User: How does this nanobody sit on its target, ribosomal protein L38e from leotiomyceta?

Target: MPSQVTDIKEFIEICRRKDASSAHVKKTSPQQIKFKVRCNRYLYTLVLKDQDKAEKLKQSLPPSLTISDVPKKNQKGKRVAK

Starting nanobody: QVQLAESGGGLVQPGGSLRLSCSASGGNFDEYDMGWYRQAPGKQRELVASILSFLPGFTNYADSVKGRFTISRDNVEKRVYLEMNNLKPEDTAVYYCNAHRGSAQYWGQGTQVTVSS

A model of the two together, with the target as the first chain:
Amino acid sequence: MPSQVTDIKEFIEICRRKDASSAHVKKTSPQQIKFKVRCNRYLYTLVLKDQDKAEKLKQSLPPSLTISDVPKKNQKGKRVAK
Amino acid sequence: QVQLAESGGGLVQPGGSLRLSCSASGGNFDEYDMGWYRQAPGKQRELVASILSFLPGFTNYADSVKGRFTISRDNVEKRVYLEMNNLKPEDTAVYYCNAHRGSAQYWGQGTQVTVSS
Repeated sequence: MPSQVTDIKEFIEICRRKDASSAHVKKTSPQQIKFKVRCNRYLYTLVLKDQDKAEKLKQSLPPSLTISDVPKKNQKGKRVAK
Repeated sequence: QVQLAESGGGLVQPGGSLRLSCSASGGNFDEYDMGWYRQAPGKQRELVASILSFLPGFTNYADSVKGRFTISRDNVEKRVYLEMNNLKPEDTAVYYCNAHRGSAQYWGQGTQVTVSS
């Protein structure tokens, strides 16, 4: 089954599902923002290029959904092998 | 901060219709996703319908009301509506208007809807 979603409306519908437990937002570049939603069976991914649209989407995720918008690996960057 | 006020509740017979209205003041109404929740005595508050701000016309409904209820919004008048048709006794609850942006949520005081013969 596909885990990547290209339609923002479809992604929002997935986030509203009862089995959606958490979401992650990662800005990988100024023109690439990835949203991921964890459901029971799959991790669904949406990629946006528009930062304003990405911010609006982030603000529209269900309030019951746990949201992380900072990659934890970046927070531990000083542990990266030199 | 957004202040919300609901109206339009009342007593209606099964099969009847009601239209709830919610007026908003303060804040930037256009930036909030709006919704209707309901809570019957002894039950948890549940989402009934929601309508997004940035995807105009994008709506979600609880399965129990799908096809019977319609949410809409008017960004000029800063109002949100819930058209309720074919009402059933199980729809009896206090209905709350909700405004949501990120983790911030704002609630109205609620309006009672009673479906009884």

Reply: The binder's CDR2 lays Leu52, Phe54, Leu55 and Phe58 against a helical surface that includes target Ile8, Ile12 and Leu57. In CDR1, Asp33 hydrogen-bonds to target Ser60. In CDR3, His100 and Gln105 rest on target Pro63, while Gly102 makes a backbone-to-backbone hydrogen bond with target Gln59. Numbering is sequential along each chain, not by an antibody scheme.

All structures and binding effects here are computed, and only experiments could confirm them.

User: What does tyrosine in place of the binder's Arg101 do?

Reply: Predicted binding is essentially unchanged. Either side chain leans on target Gln59, suggesting that this CDR3 contact needs no positive charge. The starting design stays.

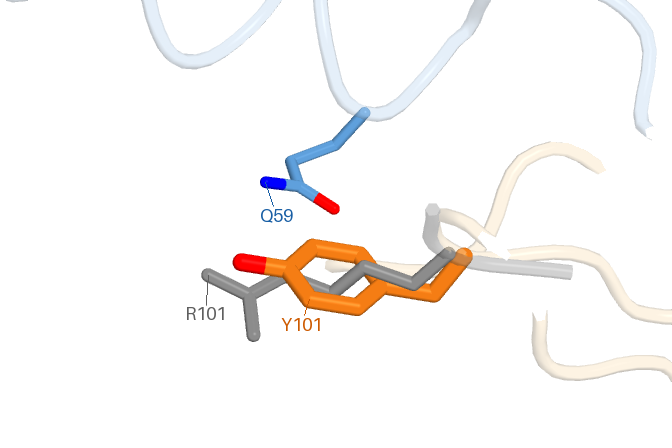
Tyrosine in place of Arg101 beside target Gln59, with the old side chain gray, the new one orange and target residues blue. These views use one predicted model apiece and draw its polar contacts as dashes; the text follows the consensus of the predictions, so the two can differ.

User: And isoleucine in place of Gly102?

Reply: That swap is expected to hurt and is dropped. Glycine's backbone bonds to target Gln59, whereas the variant cannot be placed reliably on the target. A branched side chain may interfere with that close approach.

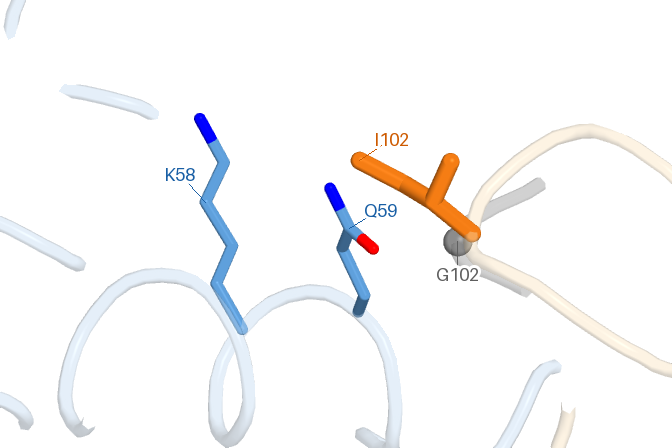
Isoleucine in place of Gly102, with target Lys58 and Gln59.

User: What about asparagine in place of Asp33, with phenylalanine in place of Leu55?

Reply: The pair is predicted to boost binding and becomes the best design so far. Leucine touches only target Ile8, while the larger ring also reaches Lys53, Lys56, Leu57 and Ser60, plausibly burying more nonpolar surface. Binder residue 33 shifts its hydrogen bond from target Ser60 to the backbone of Gln59. Either swap could be responsible.

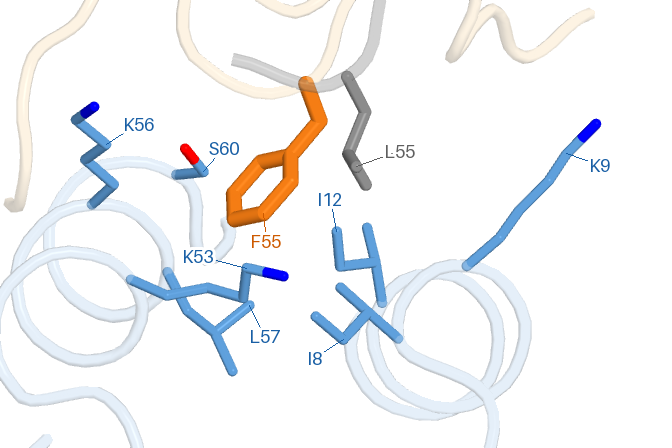
Phenylalanine in place of Leu55, with target residues including Ile8, Lys56 and Leu57.

User: From there, how about valine in place of Phe55 and tryptophan in place of Ser103?

Reply: The predicted effect is strongly negative, so neither is kept. No dependable bound arrangement emerges. Valine may be too short to cover the ring's patch, or tryptophan too bulky where serine just grazes target Pro63.

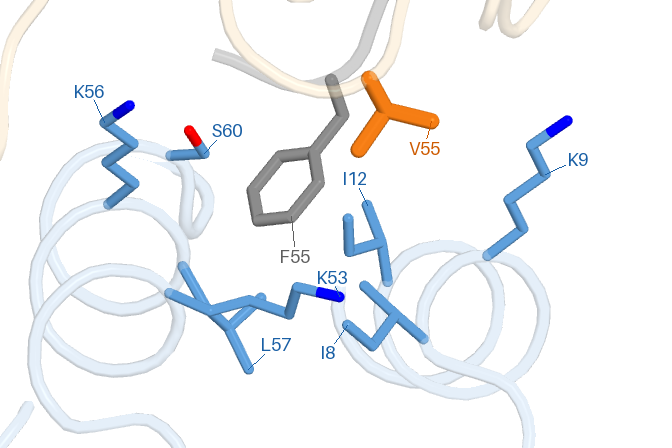
Valine in place of Phe55, with target residues including Ile8, Lys56 and Leu57.

User: Arginine in place of Gly102, plus valine in place of Ser103?

Reply: This variant is computed to be unfavorable and is set aside. Arginine keeps the backbone pairing with target Gln59 and reaches Ile67, but loses glycine's other hydrogen bond to Gln59. Valine finds no lasting contact. Elsewhere, binder Asn33 slips off target Ser60, so the loop change may disturb the wider fit.

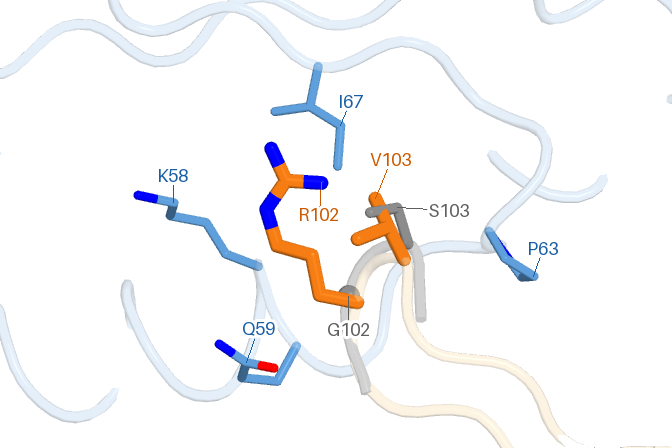
Arginine in place of Gly102 and valine in place of Ser103, with target Gln59, Pro63 and Ile67.

User: What happens with histidine in place of Asn33 and threonine in place of Phe58?

Reply: Together they are predicted to diminish binding and are not adopted. Histidine adds a hydrogen bond to target Ser60, but threonine touches only target Ile12, where phenylalanine also covers Ile8 and Lys9. The lost coverage probably outweighs the new bond.

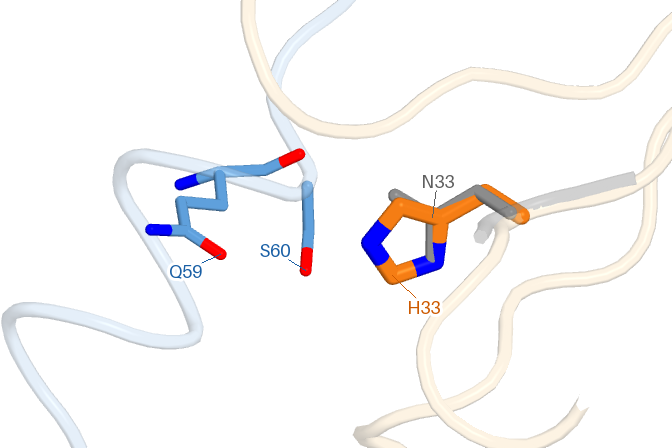
Histidine in place of Asn33, with target Gln59 and Ser60.

User: And tryptophan in place of His100?

Reply: This swap is expected to help and joins the best design so far. Histidine lies against target Ser60 and Pro63. Tryptophan keeps the Pro63 contact, extends to target Arg16 and hydrogen-bonds to the backbone of Leu61. Its indole seems to suit the site by combining a broad face with an NH donor.

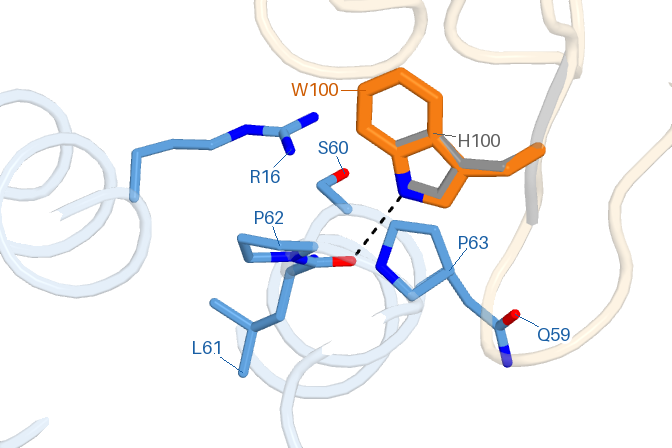
Tryptophan in place of His100, with target residues including Arg16, Leu61 and Pro63.

User: What about alanine in place of Gly57 and glutamate in place of Trp100?

Reply: They are predicted to diminish binding sharply and are discarded. The variant has no trustworthy placement, so its contacts are unknown. Glutamate lacks the ring and donor that tryptophan offers target Pro63 and Leu61. Glycine only brushes target Lys9, but replacing it could also strain CDR2.

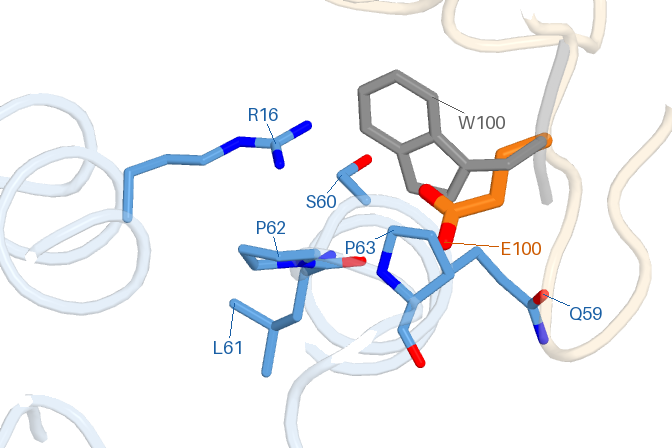
Glutamate in place of Trp100, laid onto the earlier design's pose, with target Arg16, Leu61 and Pro63.

User: Aspartate in place of Thr59, with tryptophan in place of Gln105?

Reply: The predicted effect is negative, and both are left out. Tryptophan sits on target Pro63 as glutamine does, while binder residue 59 trades a glancing contact with target Lys9 for one with Arg16. Binder Phe58 gains a backbone hydrogen bond to that arginine, but binder Leu47, Leu52 and Phe54 each lose packing, which may explain the decline.

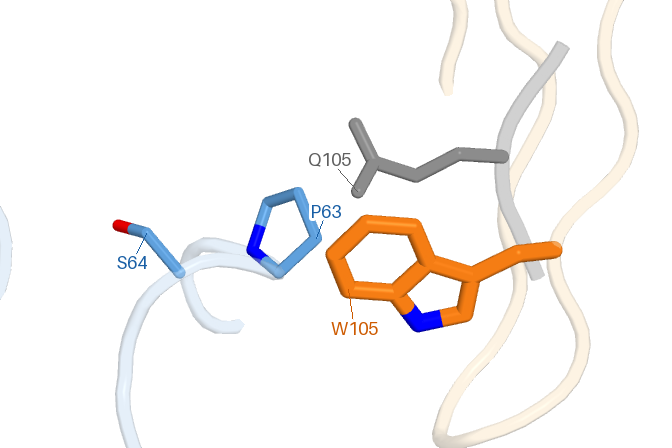
Tryptophan in place of Gln105, with target Pro63 and Ser64.

User: How does serine in place of both Phe55 and Gly57 fare?

Reply: It is expected to hurt, so the best design so far stands. Binder Ser55 gives up the ring's contacts with target Ile8, Lys56, Leu57 and Ser60, while Ser57 skims target Lys9 as glycine does. A small polar group at 55 likely leaves the hydrophobic patch poorly covered, though the swaps are not separated.

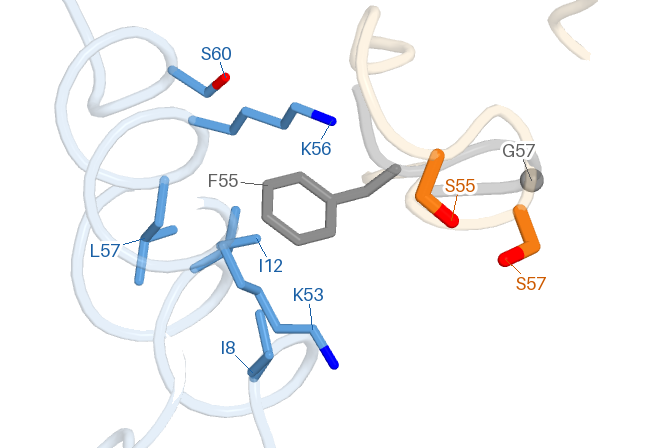
Serine in place of Phe55 and Gly57, with target residues including Ile8, Lys56 and Leu57.

User: Tyrosine in place of Phe58?

Reply: The predicted effect is neutral, and phenylalanine stays. Both rings cover target Ile8, Lys9 and Ile12, and the added hydroxyl finds no bonding partner on the target.

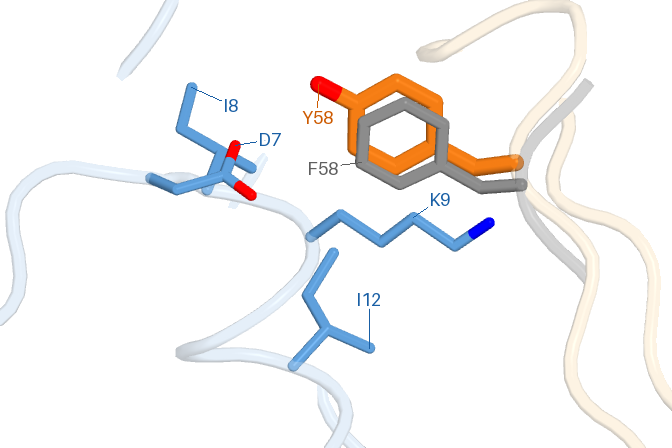
Tyrosine in place of Phe58, with target Ile8, Lys9 and Ile12.

User: What about asparagine in place of Gly102?

Reply: It is computed to be unfavorable, so glycine remains. Asparagine preserves the backbone pairing with target Gln59 and rests against that residue, but the other hydrogen bond to it disappears. As with isoleucine and arginine, the loop may fit better without a side chain here.

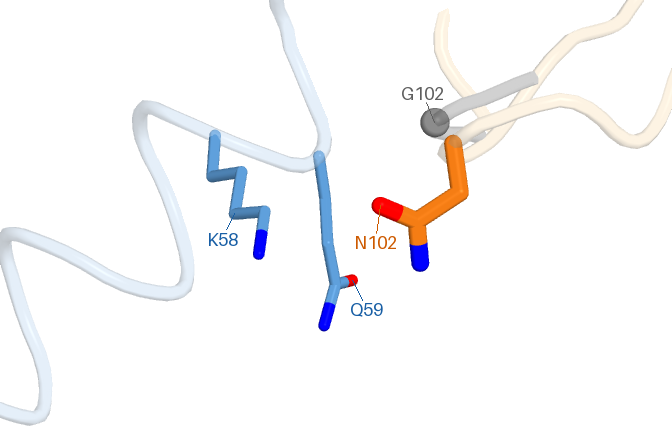
Asparagine in place of Gly102, with target Lys58 and Gln59.

User: And aspartate in place of Gly57, alongside tyrosine in place of Phe58?

Reply: This combination is predicted to diminish binding and is not kept. Aspartate makes no stable contact, and the ring at 58 retains target Ile12 but leaves Ile8 and Lys9. Since tyrosine alone is neutral, aspartate is the likelier cause, perhaps by reshaping the loop.

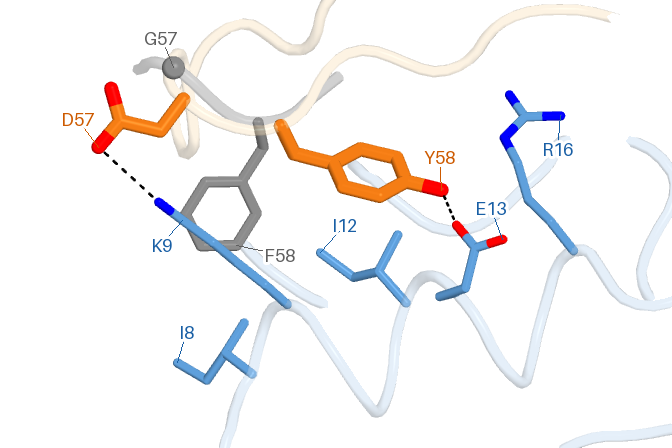
Aspartate in place of Gly57 and tyrosine in place of Phe58, with target Ile8, Lys9 and Ile12.

User: Aspartate in place of Glu31?

Reply: Computed binding is about the same, and glutamate is retained. Neither acidic side chain holds a contact with the target from this CDR1 position.

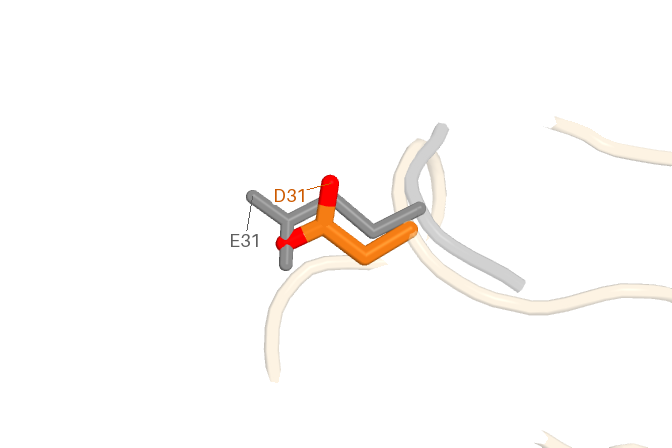
Aspartate in place of Glu31, with no target residue close enough to draw.

User: What do aspartate in place of Pro56 and threonine in place of Ala104 do?

Reply: They are computed to be favorable, and both enter the best design so far. Proline has no regular partner, whereas aspartate forms a salt bridge with target Lys9. Nearby packing shifts, with binder Phe58 leaving target Ile8 and meeting Glu13. Binder residue 104 has no consistent contact either way, so the charge pairing is the likelier explanation, though it is not isolated.

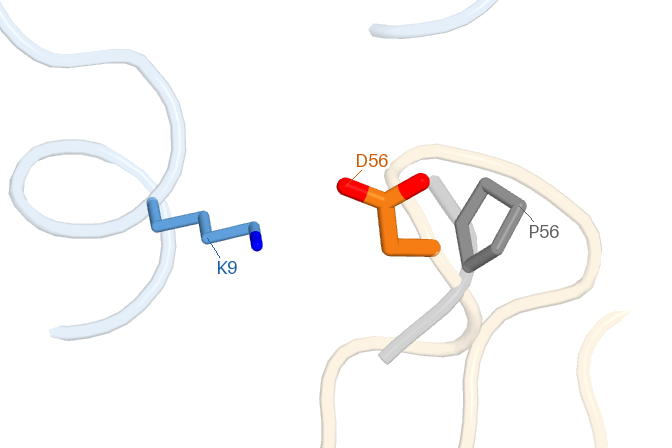
Aspartate in place of Pro56, with target Lys9.

User: On that design, what about leucine in place of Phe55?

Reply: Little change in binding is predicted, so phenylalanine stays. The ring covers target Ile8, Ile12, Lys56 and Leu57, and leucine only Ile8 and Lys9. However, binder Phe54 takes up target Ile8 and Leu57, and binder Asn33 gains a hydrogen bond to target Ser60, which may compensate.

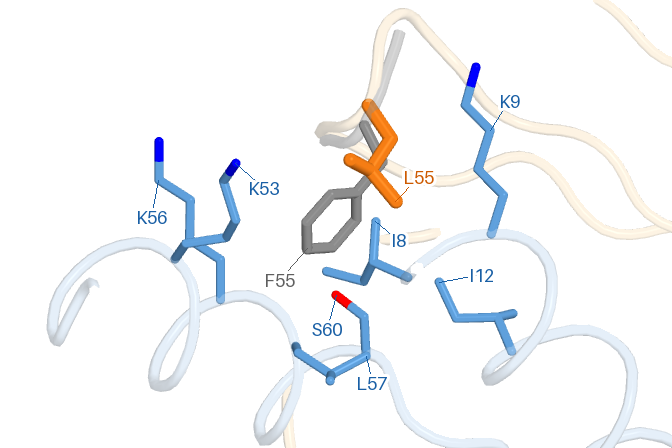
Leucine in place of Phe55, with target residues including Ile8, Lys9 and Leu57.

User: Leucine in place of Phe54, with lysine in place of Asp56?

Reply: The pair is expected to hurt and is dropped. Leucine keeps the contact with target Lys56, but the binder's new lysine loses the salt bridge to target Lys9. That charge reversal plausibly accounts for the result, although leucine may contribute.

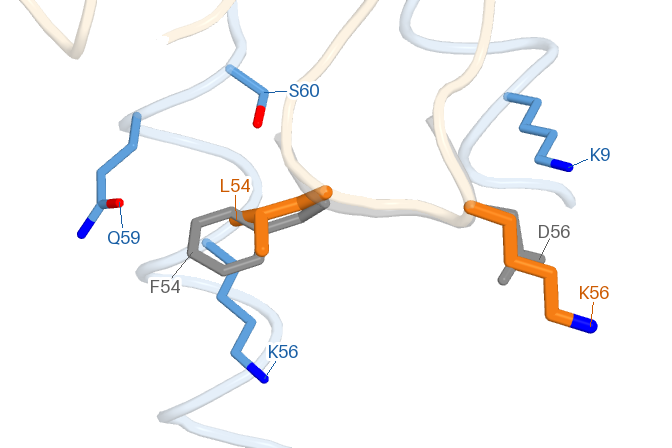
Leucine in place of Phe54 and lysine in place of Asp56, with target Lys9 and Lys56.

User: And tyrosine in place of Phe55, with isoleucine in place of Gly102?

Reply: The predicted effect is strongly negative, and neither is carried forward. Tyrosine keeps the ring's contacts, adds target Ser60 and hydrogen-bonds to the backbone of Leu57. Isoleucine touches target Gln59 but loses the backbone bond. It is also unfavorable alone in the starting design, making it the main suspect, but the contacts do not fully explain so large a drop.

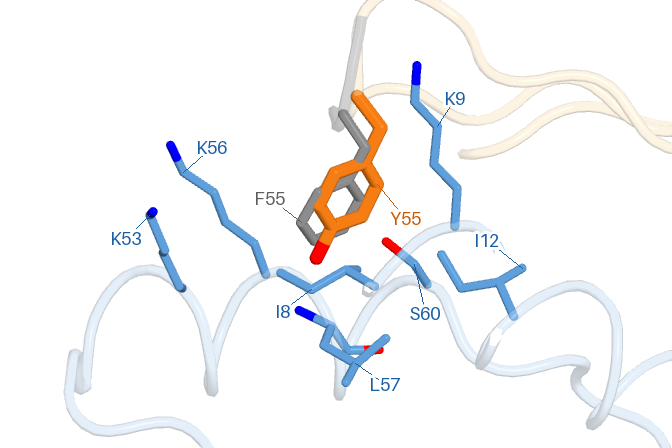
Tyrosine in place of Phe55, with target residues including Ile8, Leu57 and Ser60.

User: Which design is best overall?

Reply: It has this sequence: QVQLAESGGGLVQPGGSLRLSCSASGGNFDEYNMGWYRQAPGKQRELVASILSFFDGFTNYADSVKGRFTISRDNVEKRVYLEMNNLKPEDTAVYYCNAWRGSTQYWGQGTQVTVSS

It carries Asn33, Phe55, Asp56, Trp100 and Thr104, and is predicted to bind far better than the start, with a confidently modelled interface.

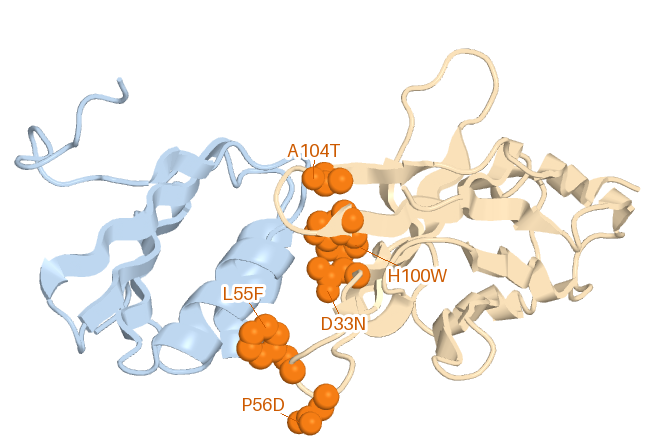
The final complex, with the target pale blue, the binder pale orange and side chains that differ from the start as orange spheres.

User: What does this target want from a binder?

Reply: The predictions favor large hydrophobic CDR2 side chains over target Ile8, Ile12 and Leu57. Binder position 55 takes phenylalanine, or leucine in the final setting, and position 58 takes phenylalanine or tyrosine. Beside them, an acidic residue at 56 pairs with target Lys9.

Along target Gln59 to Pro63, they favor hydrogen bonds to the backbone, supplied by binder Asn33, Trp100 and Gly102, with the tryptophan also lying on target Pro63.

They argue against any of the side chains tried at binder position 102. Less directly, because the evidence comes from paired swaps, they also discourage replacing Gly57, small residues at 55 or 58, lysine at 56 and glutamate at 100.